The target is a WYL domain-containing protein from Eubacteriales: MVNYFLKASLERNQPITIIYMKDDEITERNIKVFEINNGNVKAFCFLRNQNRIFKIKNILSASFSQNGYKIAK

The starting binder is a nanobody, numbered sequentially along its chain: QVQLQESGGGLVQAGGSLRLSCAASGRTSSIYLMGWFRQAPGTEREFVAAIRVSDGRTYYADSVKGRFTISIDKAKNTVYLQMNSLKPEDTAVYYCAAVAPLGPTESKTYWGQGTQVTVSS

The two are predicted to dock like this:
Amino acid sequence: MVNYFLKASLERNQPITIIYMKDDEITERNIKVFEINNGNVKAFCFLRNQNRIFKIKNILSASFSQNGYKIAK
Amino acid sequence: QVQLQESGGGLVQAGGSLRLSCAASGRTSSIYLMGWFRQAPGTEREFVAAIRVSDGRTYYADSVKGRFTISIDKAKNTVYLQMNSLKPEDTAVYYCAAVAPLGPTESKTYWGQGTQVTVSS
Repeated sequence: MVNYFLKASLERNQPITIIYMKDDEITERNIKVFEINNGNVKAFCFLRNQNRIFKIKNILSASFSQNGYKIAK
Repeated sequence: QVQLQESGGGLVQAGGSLRLSCAASGRTSSIYLMGWFRQAPGTEREFVAAIRVSDGRTYYADSVKGRFTISIDKAKNTVYLQMNSLKPEDTAVYYCAAVAPLGPTESKTYWGQGTQVTVSS
């Protein structure tokens, strides 16, 4: 179901929460996807307040972000 | 700084159930995510489930959703994995993981030593 949420984030301009693992380090991140390309995702990372690239194979879980991670306005 | 001790593994017949426990000790107050991974011989370590400590939000791999339930007892710093409807393909060493902040944007992951689960047909 990871691909479903990546596409949904991209198409709906909607934040998602991912569980991500790289080099045996696990993180939970809220992101908004703006590009999916060749096994990679380019997304805005709310924690770092900057754009990041994530490898799809390292995304262990994805789901829509809870209301507390919507952009505050 | 954080030590993790898994328990509850063993031998069980297909269709059966097991409950794994993972107790965290040491500097546990900053742990924000706990979870379970598994690894069978000759395979990469596979995500099973995770739980956010603050509010109990859960995350599952598709392969276990509906069969496994992760839960937490915050007072004991212990996470549980209830495994129902077990299949031979669930056979693996199950590892507990805990994630704590290392800085404003970085995290440190602590791993347990693992507990063997064997599901016979």

All structures and changes in binding described here are computed predictions, and none has been checked by experiment.

## Mutant 1

Problem: Binder R57 hydrogen-bonds to target T17, S63 and the F64 backbone, binder Y59 contacts target T17, I19 and E28, and binder A97 grazes target I26. What does R57Q+Y59Q+A97M do?

Solution: Predicted binding is essentially unchanged, and the starting design remains the baseline. Q57 only rests against target Q66, but Q59 hydrogen-bonds to target S61 and the T17 and A62 backbones, which may offset the lost bonds.

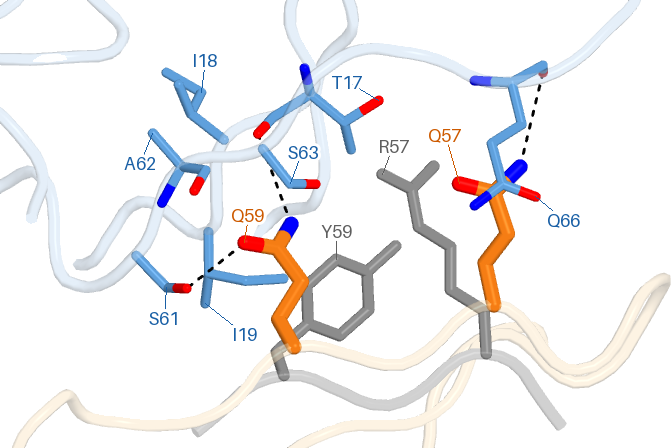
Y59Q+R57Q is shown with old side chains in gray, new ones in orange, and target residues, including T17, S61 and Q66, in blue. In every panel, a dashed line is a polar contact in that particular model; the text follows the consensus of the predictions, so the two can differ.

## Mutant 2

Problem: Binder Y32 skims target T27, E28 and R29, while binder Y59 lies against target I19 and hydrogen-bonds to E28. How does Y32G+Y59V fare?

Solution: It scores far below the baseline, and no reliable binding mode emerges. Valine probably cannot replace the reach and hydroxyl of Y59, and glycine may also loosen CDR1.

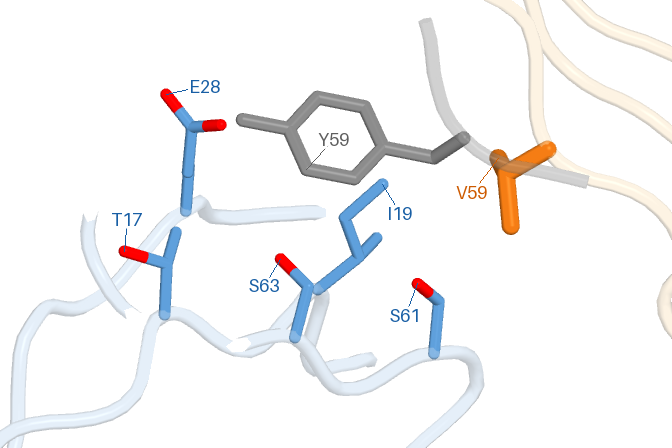
Y59V is shown near target T17, I19 and E28.

## Mutant 3

Problem: Binder Y32 lightly contacts target T27 to R29, and binder P104 brushes target L47. What follows from Y32R+P104A?

Solution: The pair is predicted to be tolerated but is not kept. R32 finds no stable partner, A104 still brushes L47, and binder S107 gains a hydrogen bond to the target I26 backbone. Neither old side chain seems essential here.

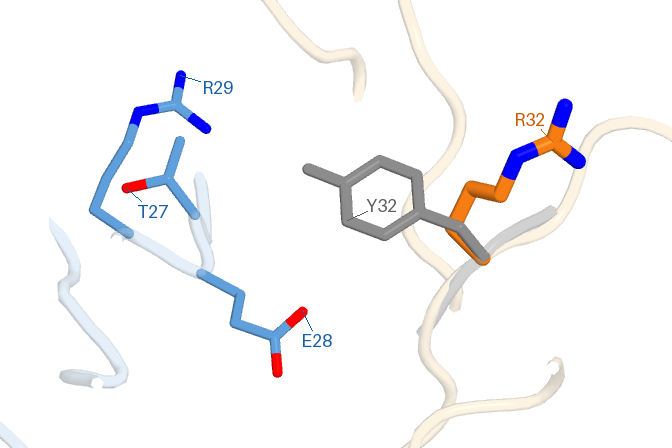
Y32R appears beside target T27, E28 and R29.

## Mutant 4

Problem: Binder L33 and Y59 both lean on target I19, Y59 hydrogen-bonds to target E28, and binder D55 grazes target Q66. What is the effect of L33A+D55A+Y59F?

Solution: The predicted effect is strongly negative, with no dependable model of the complex. Phenylalanine lacks the hydroxyl that bonds to E28, and A33 offers I19 less surface. Either loss could matter, as could the removal of D55.

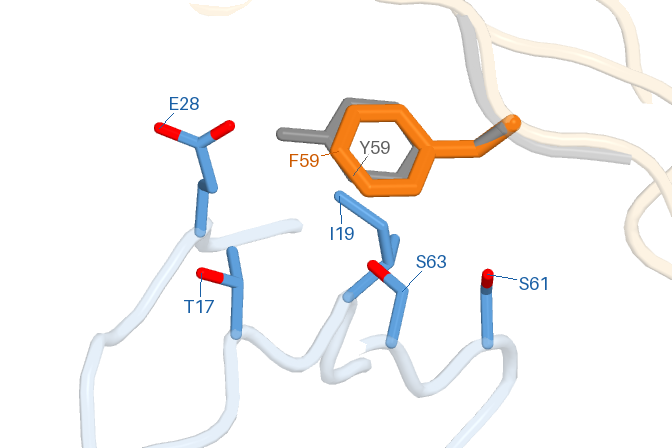
Y59F is overlaid on the baseline pose near target I19 and E28.

## Mutant 5

Problem: Binder R52 forms a salt bridge with target E28, and binder R57 hydrogen-bonds to target T17, S63 and F64. How does R52L+R57Y compare?

Solution: Predicted binding is reduced. L52 touches E28 and Y57 touches S63, but neither forms a polar bond, and binder Y59 also loses hold of E28. Packing alone seems a poor replacement for this polar network.

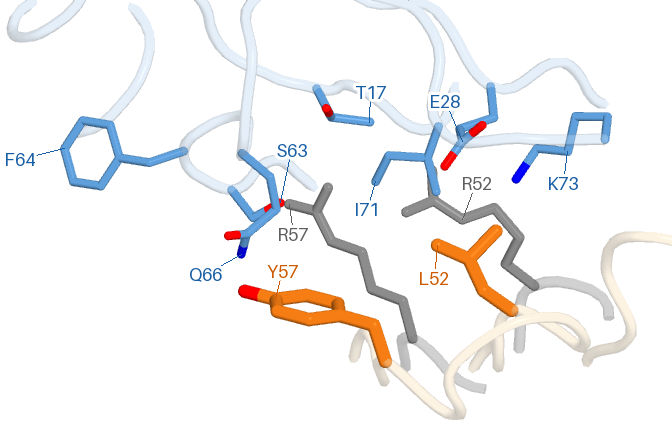
R57Y+R52L is shown with target T17, E28 and S63.

## Mutant 6

Problem: Binder T109 hydrogen-bonds to target E25 and I26, binder A97 grazes I26, and binder R57 bonds to target T17, S63 and F64. What does R57T+A97V+T109G bring?

Solution: It is strongly disfavored by the calculation. V97 packs against I26, but T57 scarcely reaches the target and G109 makes no lasting contact. Binder W111 also releases target M21 and D24. The added packing probably cannot repay the loss of hydrogen bonds at two sites.

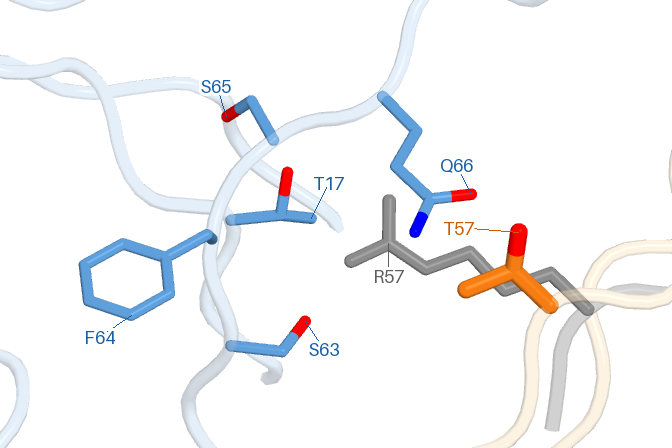
R57T appears near target T17, S63 and Q66.

## Mutant 7

Problem: Binder K108 lightly touches target E25, while its neighbor T109 hydrogen-bonds to E25 and the target I26 backbone. What happens with K108Y+T109V?

Solution: This is predicted to be severely damaging, and the binder cannot be placed with confidence. Valine has threonine's shape without its hydroxyl, which suggests a lost hydrogen bond, although the bulky Y108 may contribute.

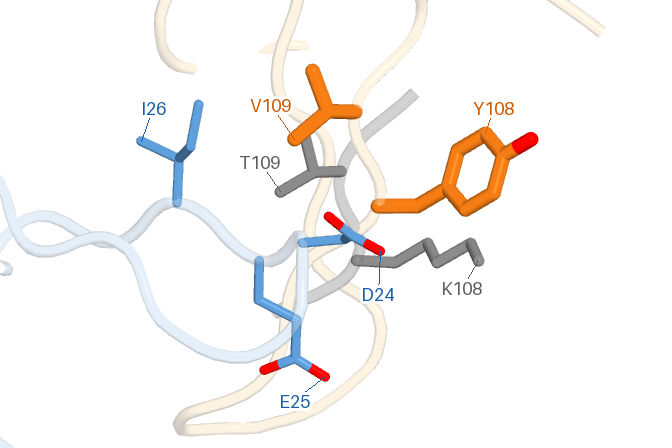
T109V+K108Y is drawn beside target D24, E25 and I26.

## Mutant 8

Problem: Binder Y32 skims target T27 to R29, and binder T109 both packs against and hydrogen-bonds to target E25 and I26. How does Y32R+T109S fare?

Solution: Predicted binding is improved, and this mutant becomes the baseline. S109 keeps the hydrogen bonds while giving up the packing against I26, and R32 has no steady partner. Since Y32R brings no gain in mutant 3, serine is the likelier cause, but it is not tested alone and the contacts do not explain the improvement.

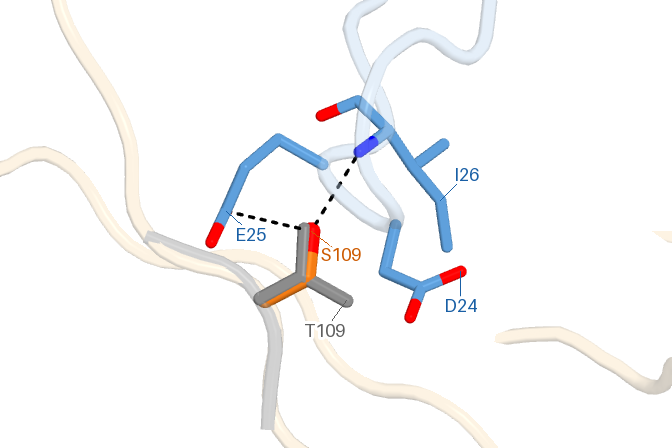
T109S is shown with target D24, E25 and I26.

## Mutant 9

Problem: Binder R52 pairs with target E28, binder R57 bonds to target T17, S63 and F64, and binder K108 brushes target E25. What does R52I+R57M+K108L do?

Solution: Predicted binding is greatly reduced, leaving no trustworthy pose. Three positive side chains become hydrophobic, which probably suits the acidic E25 and E28 poorly.

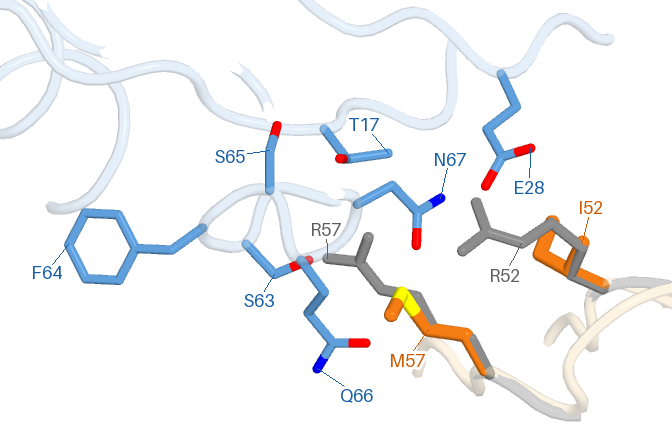
R57M+R52I is superimposed on the baseline pose near target T17, E28 and S63.

## Mutant 10

Problem: Binder R52 makes a salt bridge to target E28, and binder K108 sits at the edge of target E25. What comes of R52F+K108T?

Solution: The calculation strongly disfavors it and settles on no convincing complex. Phenylalanine cannot pair with a carboxylate, so the missing salt bridge is a plausible cause, though K108T may share the blame.

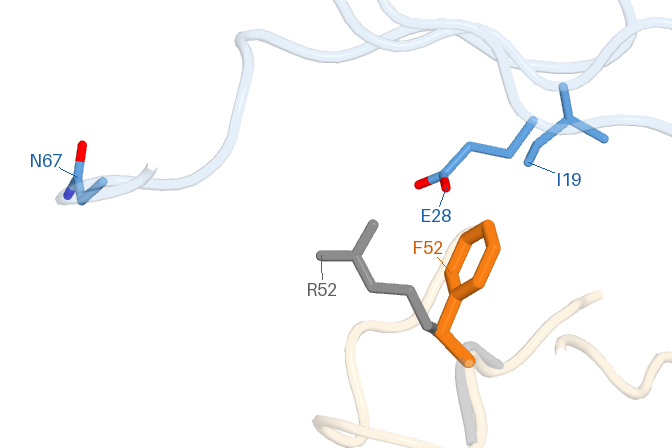
R52F appears with target I19, E28 and N67.

## Mutant 11

Problem: Binder P101 has no stable contact, binder K108 grazes target E25, and binder S109 hydrogen-bonds to target E25 and I26. How does P101Y+K108E+S109T compare?

Solution: It scores below the baseline. T109 regains packing against I26 and Y101 skims target E28 and R29, but binder T105 and E106 lose their bonds to target R29 and R48, respectively. E108 may be repelled by E25, and replacing the proline may reshape CDR3.

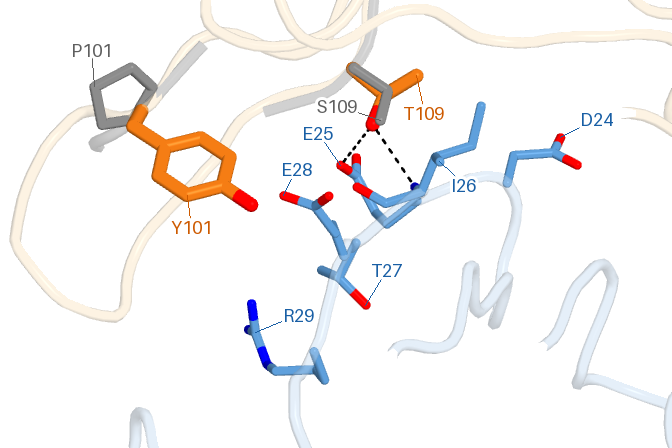
S109T+P101Y is shown along target D24 to R29.

## Mutant 12

Problem: Binder R52 pairs with target E28, binder R57 bonds to target T17, S63 and F64, and binder A97 just reaches target I26. What is the effect of R52K+R57P+A97V?

Solution: The predicted effect is sharply negative. K52 preserves the salt bridge and V97 meets I26, but P57 loses contact and binder S109 lets go of target E25. Proline cannot donate hydrogen bonds and may distort CDR2. V97 could also disturb position 109, which likewise loses contacts in mutant 6.

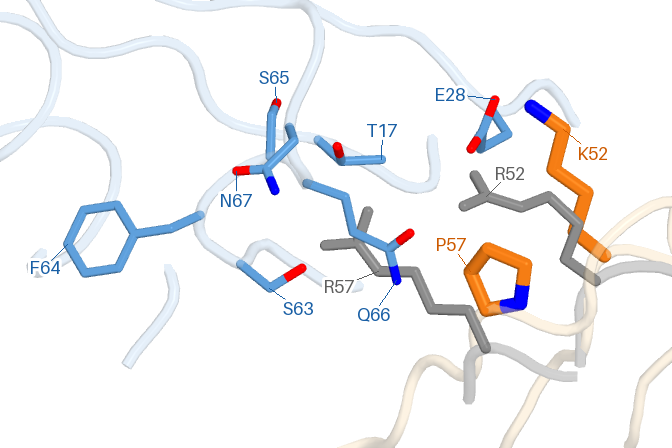
R57P+R52K is drawn near target T17, E28 and S63.

## Mutant 13

Problem: Binder R57 hydrogen-bonds to target T17, S63 and F64, as binder S109 does to target E25 and I26. What happens with R57T+S109L?

Solution: The mutant scores far below the baseline, and its placement is uncertain. Leucine puts hydrophobic bulk where a small hydroxyl fits, and T57 is probably too short to replace the arginine's bonds.

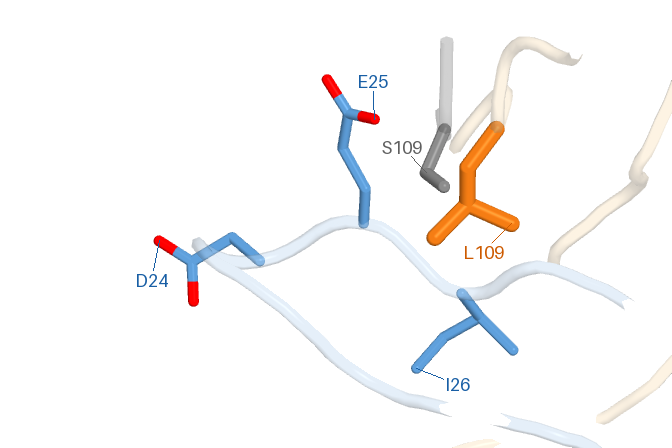
S109L appears beside target D24, E25 and I26.

## Mutant 14

Problem: Binder R57 bonds to target T17, S63 and F64, binder V99 rests on target I26, and binder P104 brushes target L47. What does R57H+V99D+P104R do?

Solution: It is predicted to be advantageous, and all three substitutions enter the baseline. H57 keeps a hydrogen bond to S63, D99 still rests on I26, and R104 bonds to the L47 backbone. Binder R45 gains a salt bridge with target D24, and binder L33 gains packing against target I19 and E28. Together these may outweigh the losses, which include the bridge from binder E106 to target R48.

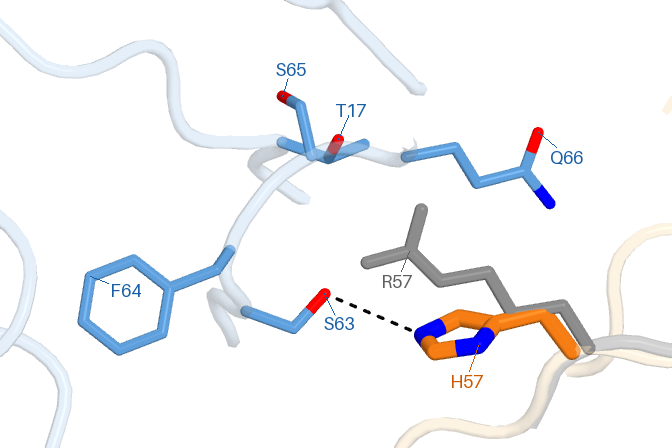
R57H is shown with target T17, S63 and F64.

## Mutant 15

Problem: Binder R32 has no steady partner, and binder E106 now only grazes target R29. How does R32Y+E106S fare?

Solution: It is favored by the calculation and becomes the baseline. The restored Y32 hydrogen-bonds to target R29 and the E28 backbone, which it merely skims in the starting design, while S106 makes no lasting contact. The intervening substitutions may let tyrosine sit better, although removing the charge at 106 could also help.

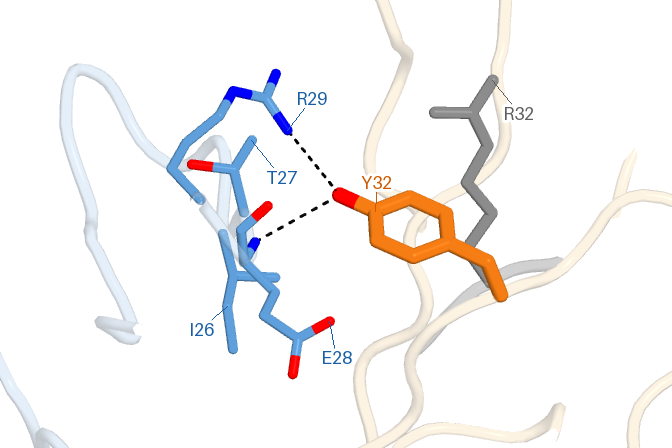
R32Y is drawn beside target T27, E28 and R29.

## Mutant 16

Problem: Binder R52 and Y59 both bond to target E28, Y59 also covers target I19 and S61 to S63, and binder D99 lies on target I26 near the like-charged E25. What follows from R52H+Y59D+D99F?

Solution: The combination is predicted to be highly damaging, and no credible pose results. Any relief of repulsion at 99 is probably outweighed at E28, which would lose its arginine partner and face a negative aspartate.

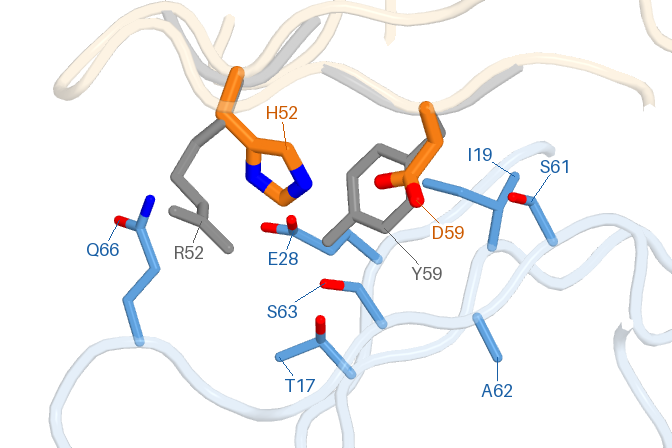
Y59D+R52H is laid over the baseline pose near target I19, E28 and S61.

## Mutant 17

Problem: Binder R52 and Y59 hold target E28, Y59 spans target I19 and S61 to S63, and binder D99 touches target I26. What does R52Y+Y59L+D99S bring?

Solution: Predicted binding is much reduced. Y52 hydrogen-bonds to E28 and S99 to the I26 backbone, but L59 reaches only I19, and binder Y32 loses its hydrogen bonds. The new neutral bonds apparently cannot replace a salt bridge and a broad aromatic contact.

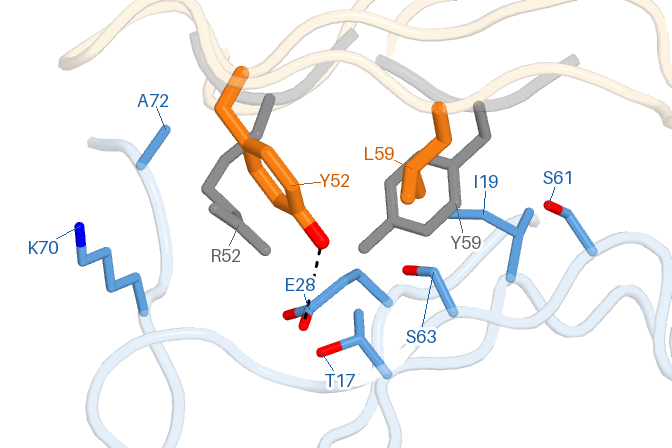
Y59L+R52Y appears with target I19, E28 and S61.

## Mutant 18

Problem: Binder Y32 bonds to target E28 and R29, binder Y59 contacts target I19, E28 and S61 to S63, and binder S107 skims target E25, T27 and R29. How does Y32I+Y59H+S107F compare?

Solution: It scores far below the baseline, and the binder shifts on the target. H59 keeps I19 and the E28 hydrogen bond but leaves S61 to S63, I32 disengages, and F107 lies against target R29 and L47. Losing both tyrosines may loosen the fit, or F107 may push the binder aside.

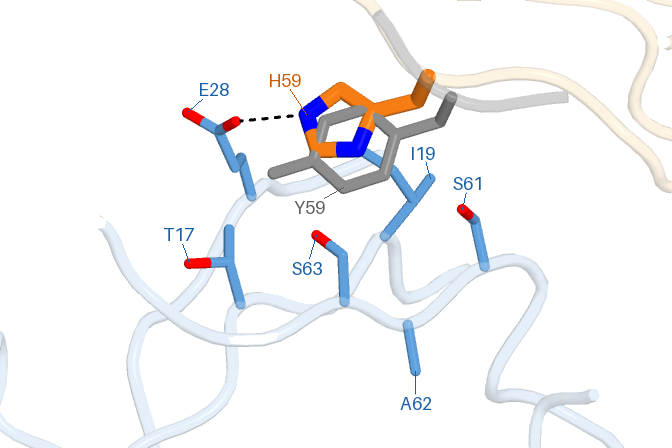
Y59H is shown near target I19, E28 and S61 to S63.

## Mutant 19

Problem: Binder R52 forms its salt bridge with target E28, and binder T105 sits against target L47 and R48. What is the effect of R52G+T105I?

Solution: The predicted effect is strongly negative. I105 keeps the same partners, whereas G52 hardly reaches E28. The lost salt bridge is the likelier cause, and a new one between binder D55 and target K70 does not appear to compensate.

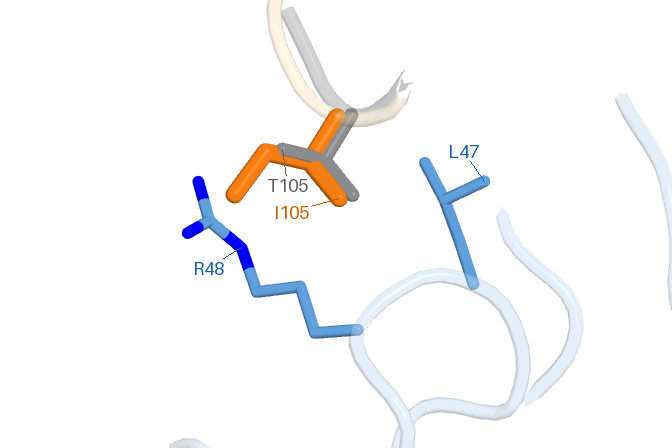
T105I is drawn with target L47 and R48.

## What the predictions favor

The best design is mutant 15, which carries R57H+V99D+P104R+E106S+T109S relative to the start. It scores far above the starting design, and its interface is predicted with confidence.

Its sequence is: QVQLQESGGGLVQAGGSLRLSCAASGRTSSIYLMGWFRQAPGTEREFVAAIRVSDGHTYYADSVKGRFTISIDKAKNTVYLQMNSLKPEDTAVYYCAADAPLGRTSSKSYWGQGTQVTVSS

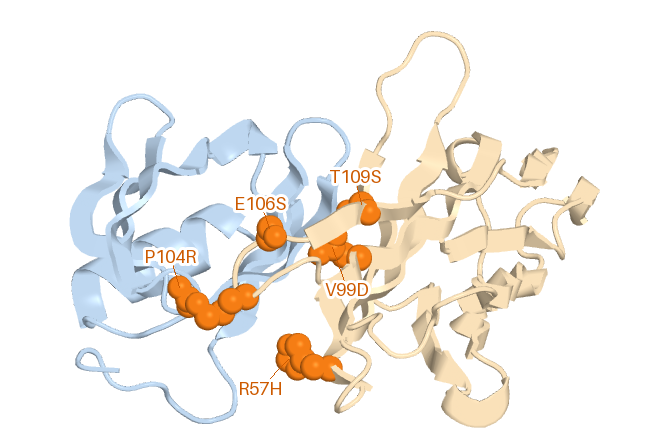
The final complex has the target in pale blue, the binder in pale orange, and side chains that differ from the start as orange spheres.

The predictions favor a binder that surrounds target E28, with a positive arginine at 52 and a tyrosine at 59 whose hydroxyl bonds to E28 while its ring covers target I19 and S61 to S63. Every mutant that replaces R52 is disfavored, though always alongside other substitutions. At 59, only glutamine, which forms its own hydrogen bonds, appears as a replacement in a tolerated mutant.

Binder position 109 suits a small hydroxyl side chain, serine or threonine, facing target E25 and I26. Position 57 suits a polar hydrogen-bond donor such as histidine or arginine near target S63. In the final model, binder Y32 adds bonds to target E28 and R29, and binder R104 adds one to target L47. The binder's hydrophobic L33, F37, F47 and W111 cover target I19, M21, I26 and L60, although the three aromatic positions are never varied.

The calculations argue against hydrophobic replacements at 52 and 109, aliphatic or acidic residues at 59, and proline or threonine at 57. In general, they favor keeping the polar bonds along the target's strands over trading them for extra packing.